The surface this nanobody covered was made up of its target's N-terminal loop, the strands that follow it and one face of a neighbouring helix. The target was a C-type lectin domain family 4 member E-like protein from Clupeocephala.

Target sequence: MDEWMESGTSLYYLSATEKTWSESRQDCREKGADLVIINTKEEQEFLTSLKANVWIGLTDSVTEGNWNWVDGKPLTTEYWMAGEPNNVKEEDCVEILGPPKNDEKNWNDRSCDYKRKYVCEK

Starting nanobody: QVQLVETGGGLVQPGGSLRLSCTASGFESDSYLMTWYRQAPGKQRELVAVIFAPLGLINYTDSVRGRFTISRDNTKNMVYLQMNSLKPEDTAVYYCNVFGDNSWGQGTQVTVSS

The two are predicted to dock like this:
Amino acid sequence: MDEWMESGTSLYYLSATEKTWSESRQDCREKGADLVIINTKEEQEFLTSLKANVWIGLTDSVTEGNWNWVDGKPLTTEYWMAGEPNNVKEEDCVEILGPPKNDEKNWNDRSCDYKRKYVCEK
Amino acid sequence: QVQLVETGGGLVQPGGSLRLSCTASGFESDSYLMTWYRQAPGKQRELVAVIFAPLGLINYTDSVRGRFTISRDNTKNMVYLQMNSLKPEDTAVYYCNVFGDNSWGQGTQVTVSS
């Protein structure tokens, strides 16, 4: 879907193509947005409903082990899969894993160099 | 088993209205991004509208914006598409589905003809 989906105060865009985390963020920024920030359980559920592996706006690339949203705020509410994040010393970014699992806890840390679909929010 | 049944299609004049219904069984549809698609003769199936009720998220393709309204009744596990100001180019089979699912029901035929 190449159109913005409106939810009251937010607009969401699911990419048609896959890009690295940084390329995804740049594309969102060029669209006047940024990678999605999850503020509510309902946002997490919406992203899960897309049934796709998607980058979100969360990374530990500034300080390893310190997860920050793209707006600079620290992580508070978490939806990690069991066993995640794993003990990785390299720069990692966060994806939501899609099918086959419809589990609320579906965050995975992955090298930011992988190509995934992504969700922009503005 | 997840099942979606579309009803409410018919023959109407240009400018008329129809309300399509999608009855969901075997799952709680408010946990999913629910969609209406349509397929006109000789064309690819296209997305018409989406709803994710817990977030109040709704969207439409440009050609129906302002004329069609997607909604749902959480108590009946149903999704609706209210279609107003119908045009001949709205003629299609309309399908309800869960976003990302490739299993399609029979759909419901909408024909707009003078």

Both chains are numbered sequentially, with no antibody numbering scheme. On the target, the site included M1, E3 and W4 in the loop, M5, E6, S7, Y12 and L14 in strands, and E42, E43, E45, F46, S49 and L50 in the helix. Each mutant was made from the best design so far, which I call the template, and compared with it. Every structure and outcome here came from computer prediction, with nothing measured at the bench.

## Mutant 1: F99E

When F99E went into the binder, predicted affinity fell sharply. In the template, this CDR3 phenylalanine rested against target L14 and L50, and with glutamate the model could no longer place the binder reliably. A carboxylate gives up its water reluctantly and gets nothing back from leucines, which probably explained the loss.

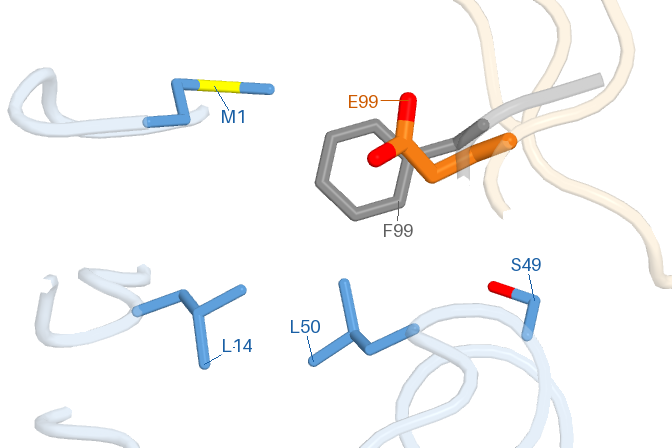
F99E laid onto the earlier design's pose near target M1, L14, S49 and L50, with the old side chain gray, the new one orange and target residues blue. Each close-up shows one of several predicted models, with close polar atoms joined by dashes; the text goes by what most predictions agree on, which may be fewer bonds.

## Mutant 2: L55R

Next came L55R, and the predicted outcome was a large loss of affinity. This CDR2 leucine lay against target Y12, E42, E43 and F46, while its backbone hydrogen-bonded to target S7. Arginine might look attractive beside glutamates, but no dependable binding mode emerged. The spot seemed to need a compact nonpolar group against the aromatic rings more than a counter-charge.

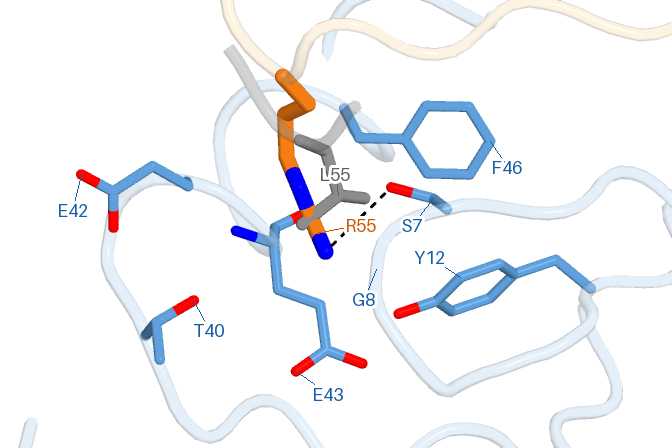
L55R with target S7, G8, Y12, T40, E42, E43 and F46.

## Mutant 3: L55N

Predicted affinity following L55N turned out far lower, and the binder's placement was again uncertain. Asparagine is close to leucine in size and branching, so bulk was an unlikely culprit. More plausibly, a polar amide could not replace leucine's greasy contact with target Y12 and F46.

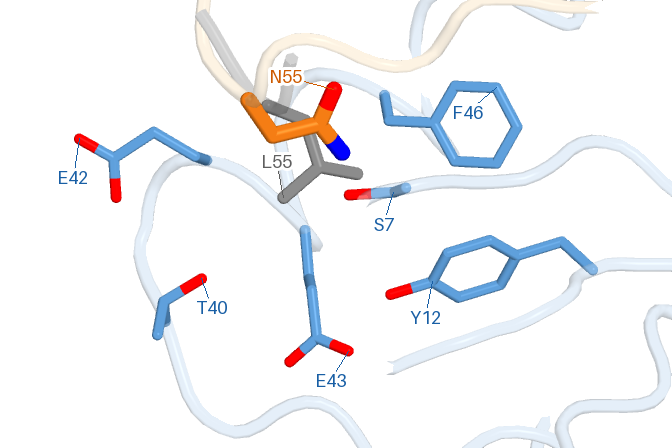
L55N laid onto the earlier design's pose, with target S7, Y12, T40, E42, E43 and F46.

## Mutant 4: I58L

The I58L variant was a keeper, predicted to bind better. Both before and after, this CDR2 residue held target E6 through a backbone-to-backbone hydrogen bond, which needs no particular side chain. The new contact appeared elsewhere, between binder V50 and target M5. Leucine may have let CDR2 settle a little differently against the target strand. I58L became part of the template.

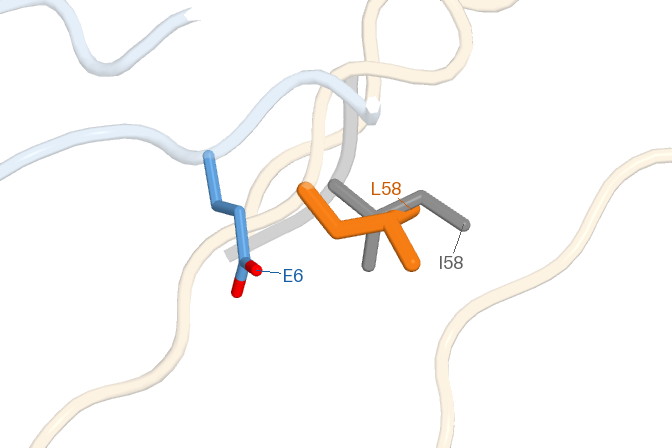
I58L with target E6.

## Mutant 5: F52L

When it came to F52L, predicted binding got much worse. The CDR2 phenylalanine had covered target E45, F46 and S49 on the helix, and the mutant gave no trustworthy complex. Since leucine is also hydrophobic, the broad, flat ring was probably what mattered.

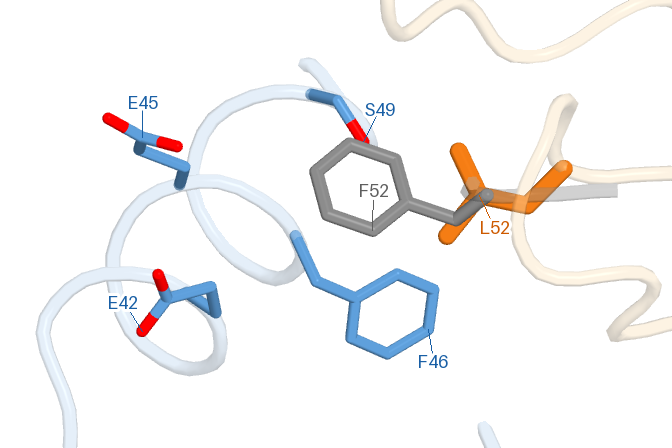
F52L with target E42, E45, F46 and S49.

## Mutant 6: Y32W

With Y32W in the binder, predicted affinity held about level. The CDR1 tyrosine only grazed target S49, and tryptophan made no consistent contact with the target. A bigger ring apparently had nothing to grip at this edge of the interface, so the template kept its tyrosine.

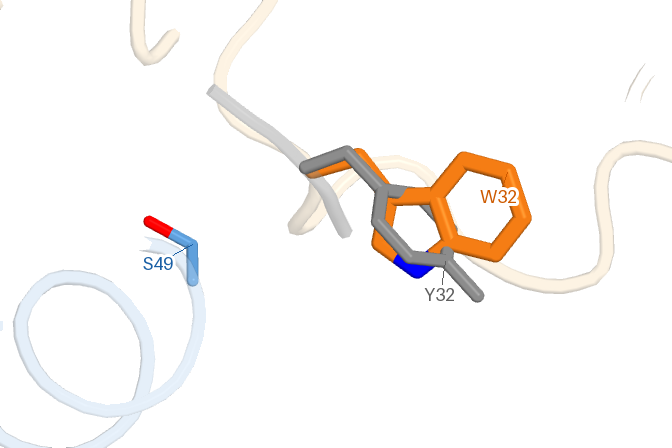
Y32W with target S49.

## Mutant 7: L57A

For L57A, the predicted outcome was a steep drop in affinity. This CDR2 leucine bridged target M5 and Y12 on the strands and F46 on the helix. With alanine, the model found no convincing way to dock the binder. Trimming the side chain to a methyl group likely left a hole among those hydrophobic residues.

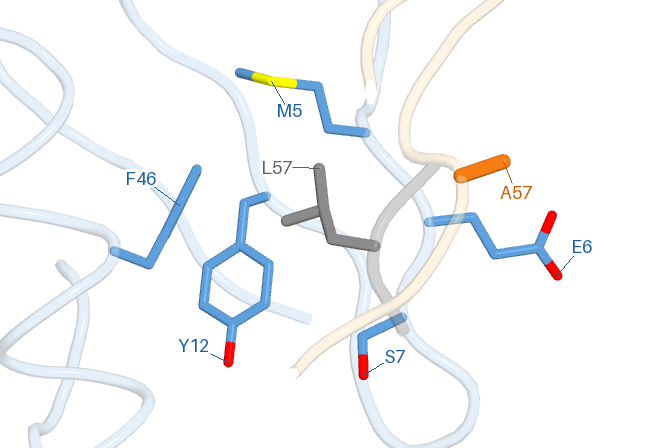
L57A laid onto the earlier design's pose, with target M5, E6, S7, Y12 and F46.

## Mutant 8: Y32R

Modelled affinity following Y32R was essentially unchanged. Tyrosine's light touch on target S49 gave way to an equally light one between arginine and target D103. The charges were complementary, but such a marginal, probably solvent-exposed encounter would be expected to add little. The mutation was not kept.

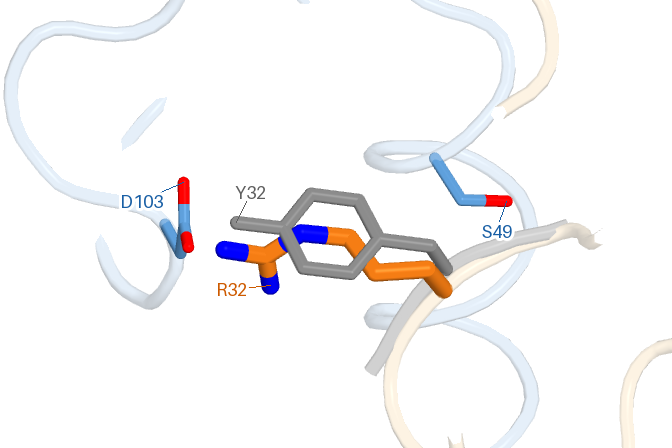
Y32R with target S49 and D103.

## Mutant 9: L33I

The L33I variant was one to drop, with weaker predicted binding. The CDR1 leucine touched target F46, whereas isoleucine reached target S49 and L50 as well. Meanwhile, binder V50 lost target M5 and binder F52 lost target S49. Branching next to the backbone may have nudged these neighbours out of place, a reminder that extra contacts at one residue can be paid for elsewhere.

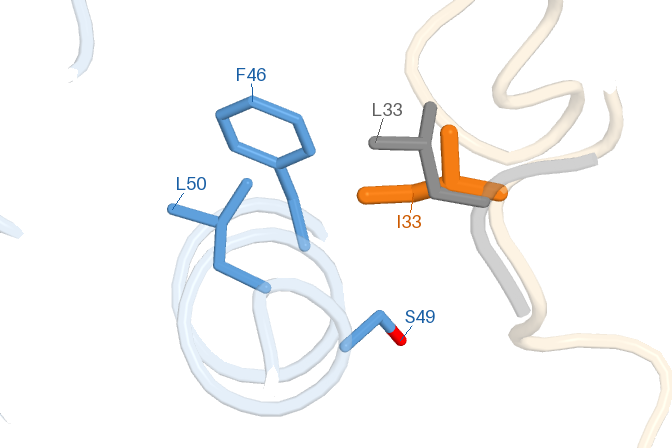
L33I with target F46, S49 and L50.

## Mutant 10: V50L

As for V50L, predicted binding got better. This CDR2 position leaned on target M5 with either side chain, so the gain involved no new partner. Leucine reaches farther than valine and presumably fitted more snugly against the flexible methionine. V50L joined I58L in the template.

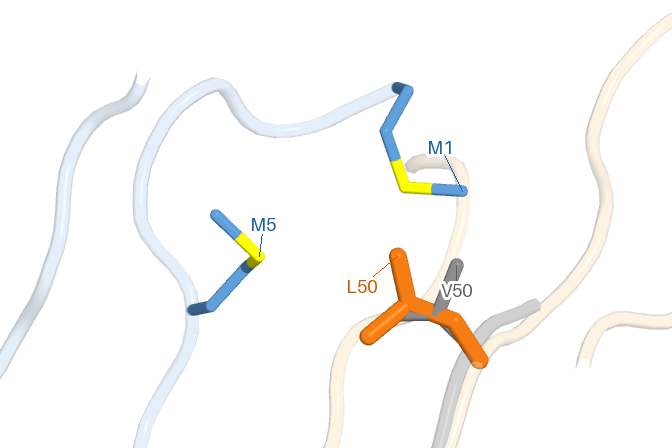
V50L with target M1 and M5.

## Mutant 11: N59I

Putting N59I into the binder made predicted affinity fall a long way. The CDR2 asparagine had touched target M1 and M5 and hydrogen-bonded to the backbone of target D2 and W4. Isoleucine made no such bonds and sat against target E3 and M5, while binder F99 picked up target M1. That shuffle suggested a bulky, branched side chain had displaced the target's N-terminus, though this mutant alone could not separate crowding from the lost hydrogen bonds.

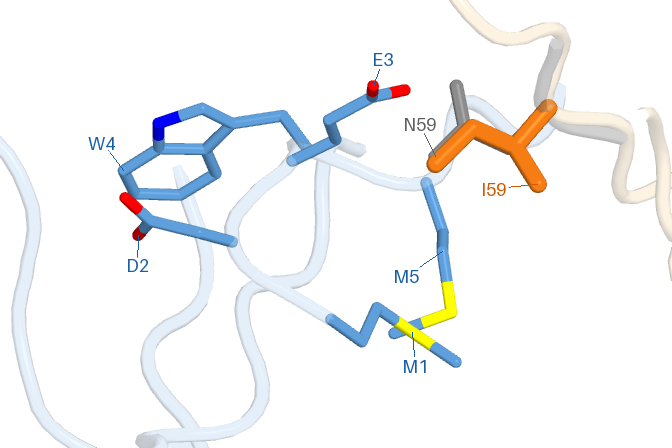
N59I with target M1, D2, E3, W4 and M5.

## Mutant 12: Y32K

Then came Y32K, with no real change in predicted affinity. Tyrosine had brushed target S49 and K51, and lysine found no lasting partner. Binder F52 also lost its contact with target S49, at no evident cost, so that contact alone was unlikely to explain the L33I result. Position 32 looked indifferent to aromatic or basic side chains, and tyrosine stayed.

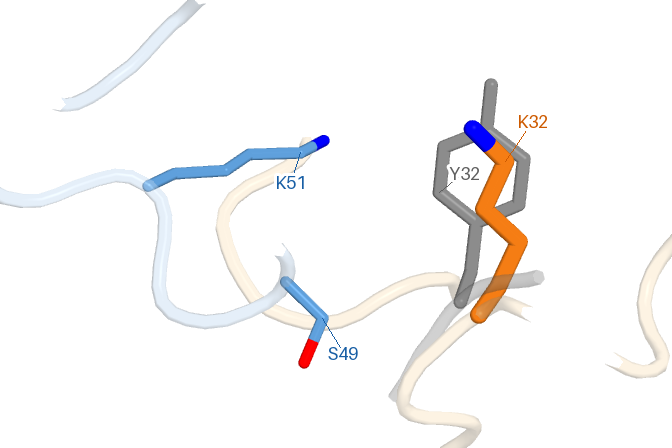
Y32K with target S49 and K51.

## Mutant 13: L55G

Computed affinity following L55G came out much lower. The leucine had nestled among target S7, Y12, E42, E43 and F46, and without it the model could not settle on a pose. Glycine can in principle still make the backbone hydrogen bond to target S7, but it offers no side chain and loosens the loop. Together with the arginine and asparagine results, this pointed to nonpolar packing as the main job of position 55.

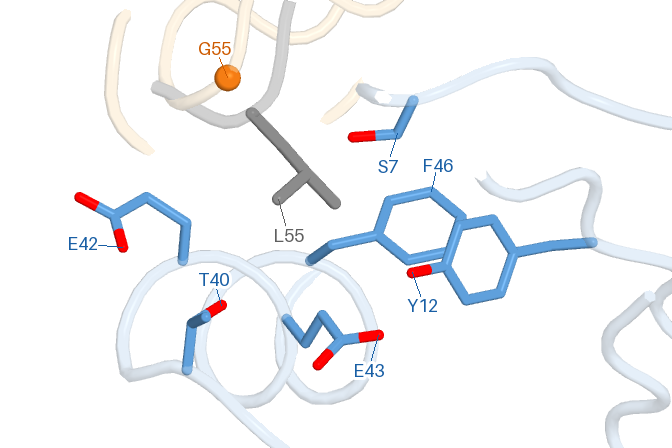
L55G with target S7, Y12, T40, E42, E43 and F46.

## Mutant 14: N59A

The N59A variant earned its place, with stronger predicted binding. Alanine gave up asparagine's hydrogen bonds to the backbone of target D2 and W4, along with its contact with target M1, and touched only target M5. Those bonds were therefore dispensable, perhaps because they barely repaid the cost of pulling an amide out of water. Since isoleucine also lacked them and did badly, size and shape were the likelier difference. N59A was carried into the template.

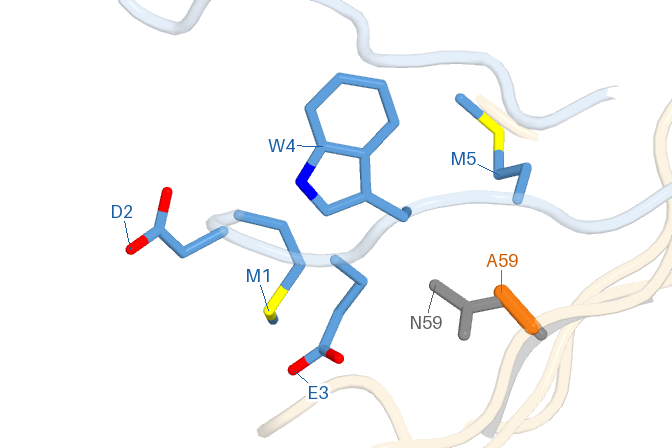
N59A with target M1, D2, E3, W4 and M5.

## Mutant 15: F99W

When it came to F99W, predicted binding stayed about where it was. Phenylalanine had contacted target L14 and L50. Tryptophan kept target L50 and added a hydrogen bond to its backbone, but no longer met target L14. The trade seemed roughly even, and unlike glutamate, it preserved a large hydrophobic face. The template retained phenylalanine.

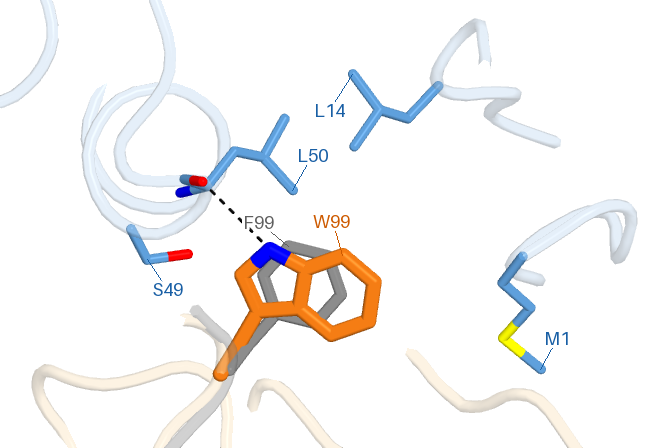
F99W with target M1, L14, S49 and L50.

## Mutant 16: G56N

Once G56N was in the binder, predicted affinity held more or less steady. Glycine and asparagine alike only skimmed target E6 and S7 from CDR2. Binder P54 gained a contact with target E42, while binder L55 stopped packing against target S7 and Y12. These shifts may have offset each other, but the contacts did not clearly explain the result. Glycine stayed.

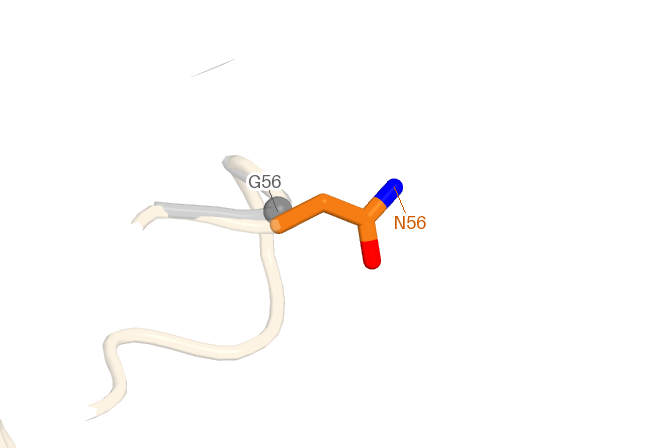
G56N, with no target residue close enough to be drawn.

## What the predictions favored

The best design carried V50L, I58L and N59A, all in CDR2. Its predicted binding was far better than that of the starting nanobody, and its interface was modelled with confidence.

Final nanobody: QVQLVETGGGLVQPGGSLRLSCTASGFESDSYLMTWYRQAPGKQRELVALIFAPLGLLAYTDSVRGRFTISRDNTKNMVYLQMNSLKPEDTAVYYCNVFGDNSWGQGTQVTVSS

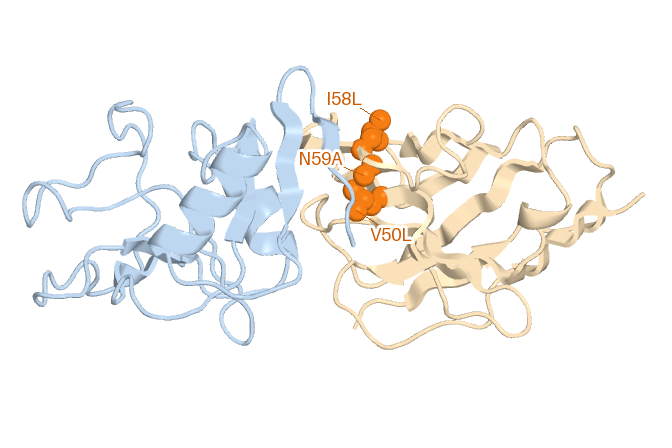
The whole final complex, with the target pale blue, the binder pale orange and the side chains that differ from the start as orange spheres.

Above all, the predictions favored well-fitted hydrophobic side chains over target M5, Y12, L14, F46 and L50. On the binder, that meant leucines at 55 and 57 against target Y12 and F46, phenylalanine at 52 across the helix, and an aromatic ring at 99 beside target L50. Around target M5, they preferred leucine at binder position 50 and a small alanine at 59. Leucine at 58 improved on isoleucine while keeping the backbone bond to target E6.

Binder positions 32 and 56 tolerated the changes tried but offered no gain. In the binder's framework, R65 formed a salt bridge with target E3 and D62 sat near that same negative charge, though neither was tested. The changes the predictions argued against were polar or charged residues at binder position 55, glutamate at 99, smaller side chains at 52, 55 or 57, and isoleucine at 33 or 59.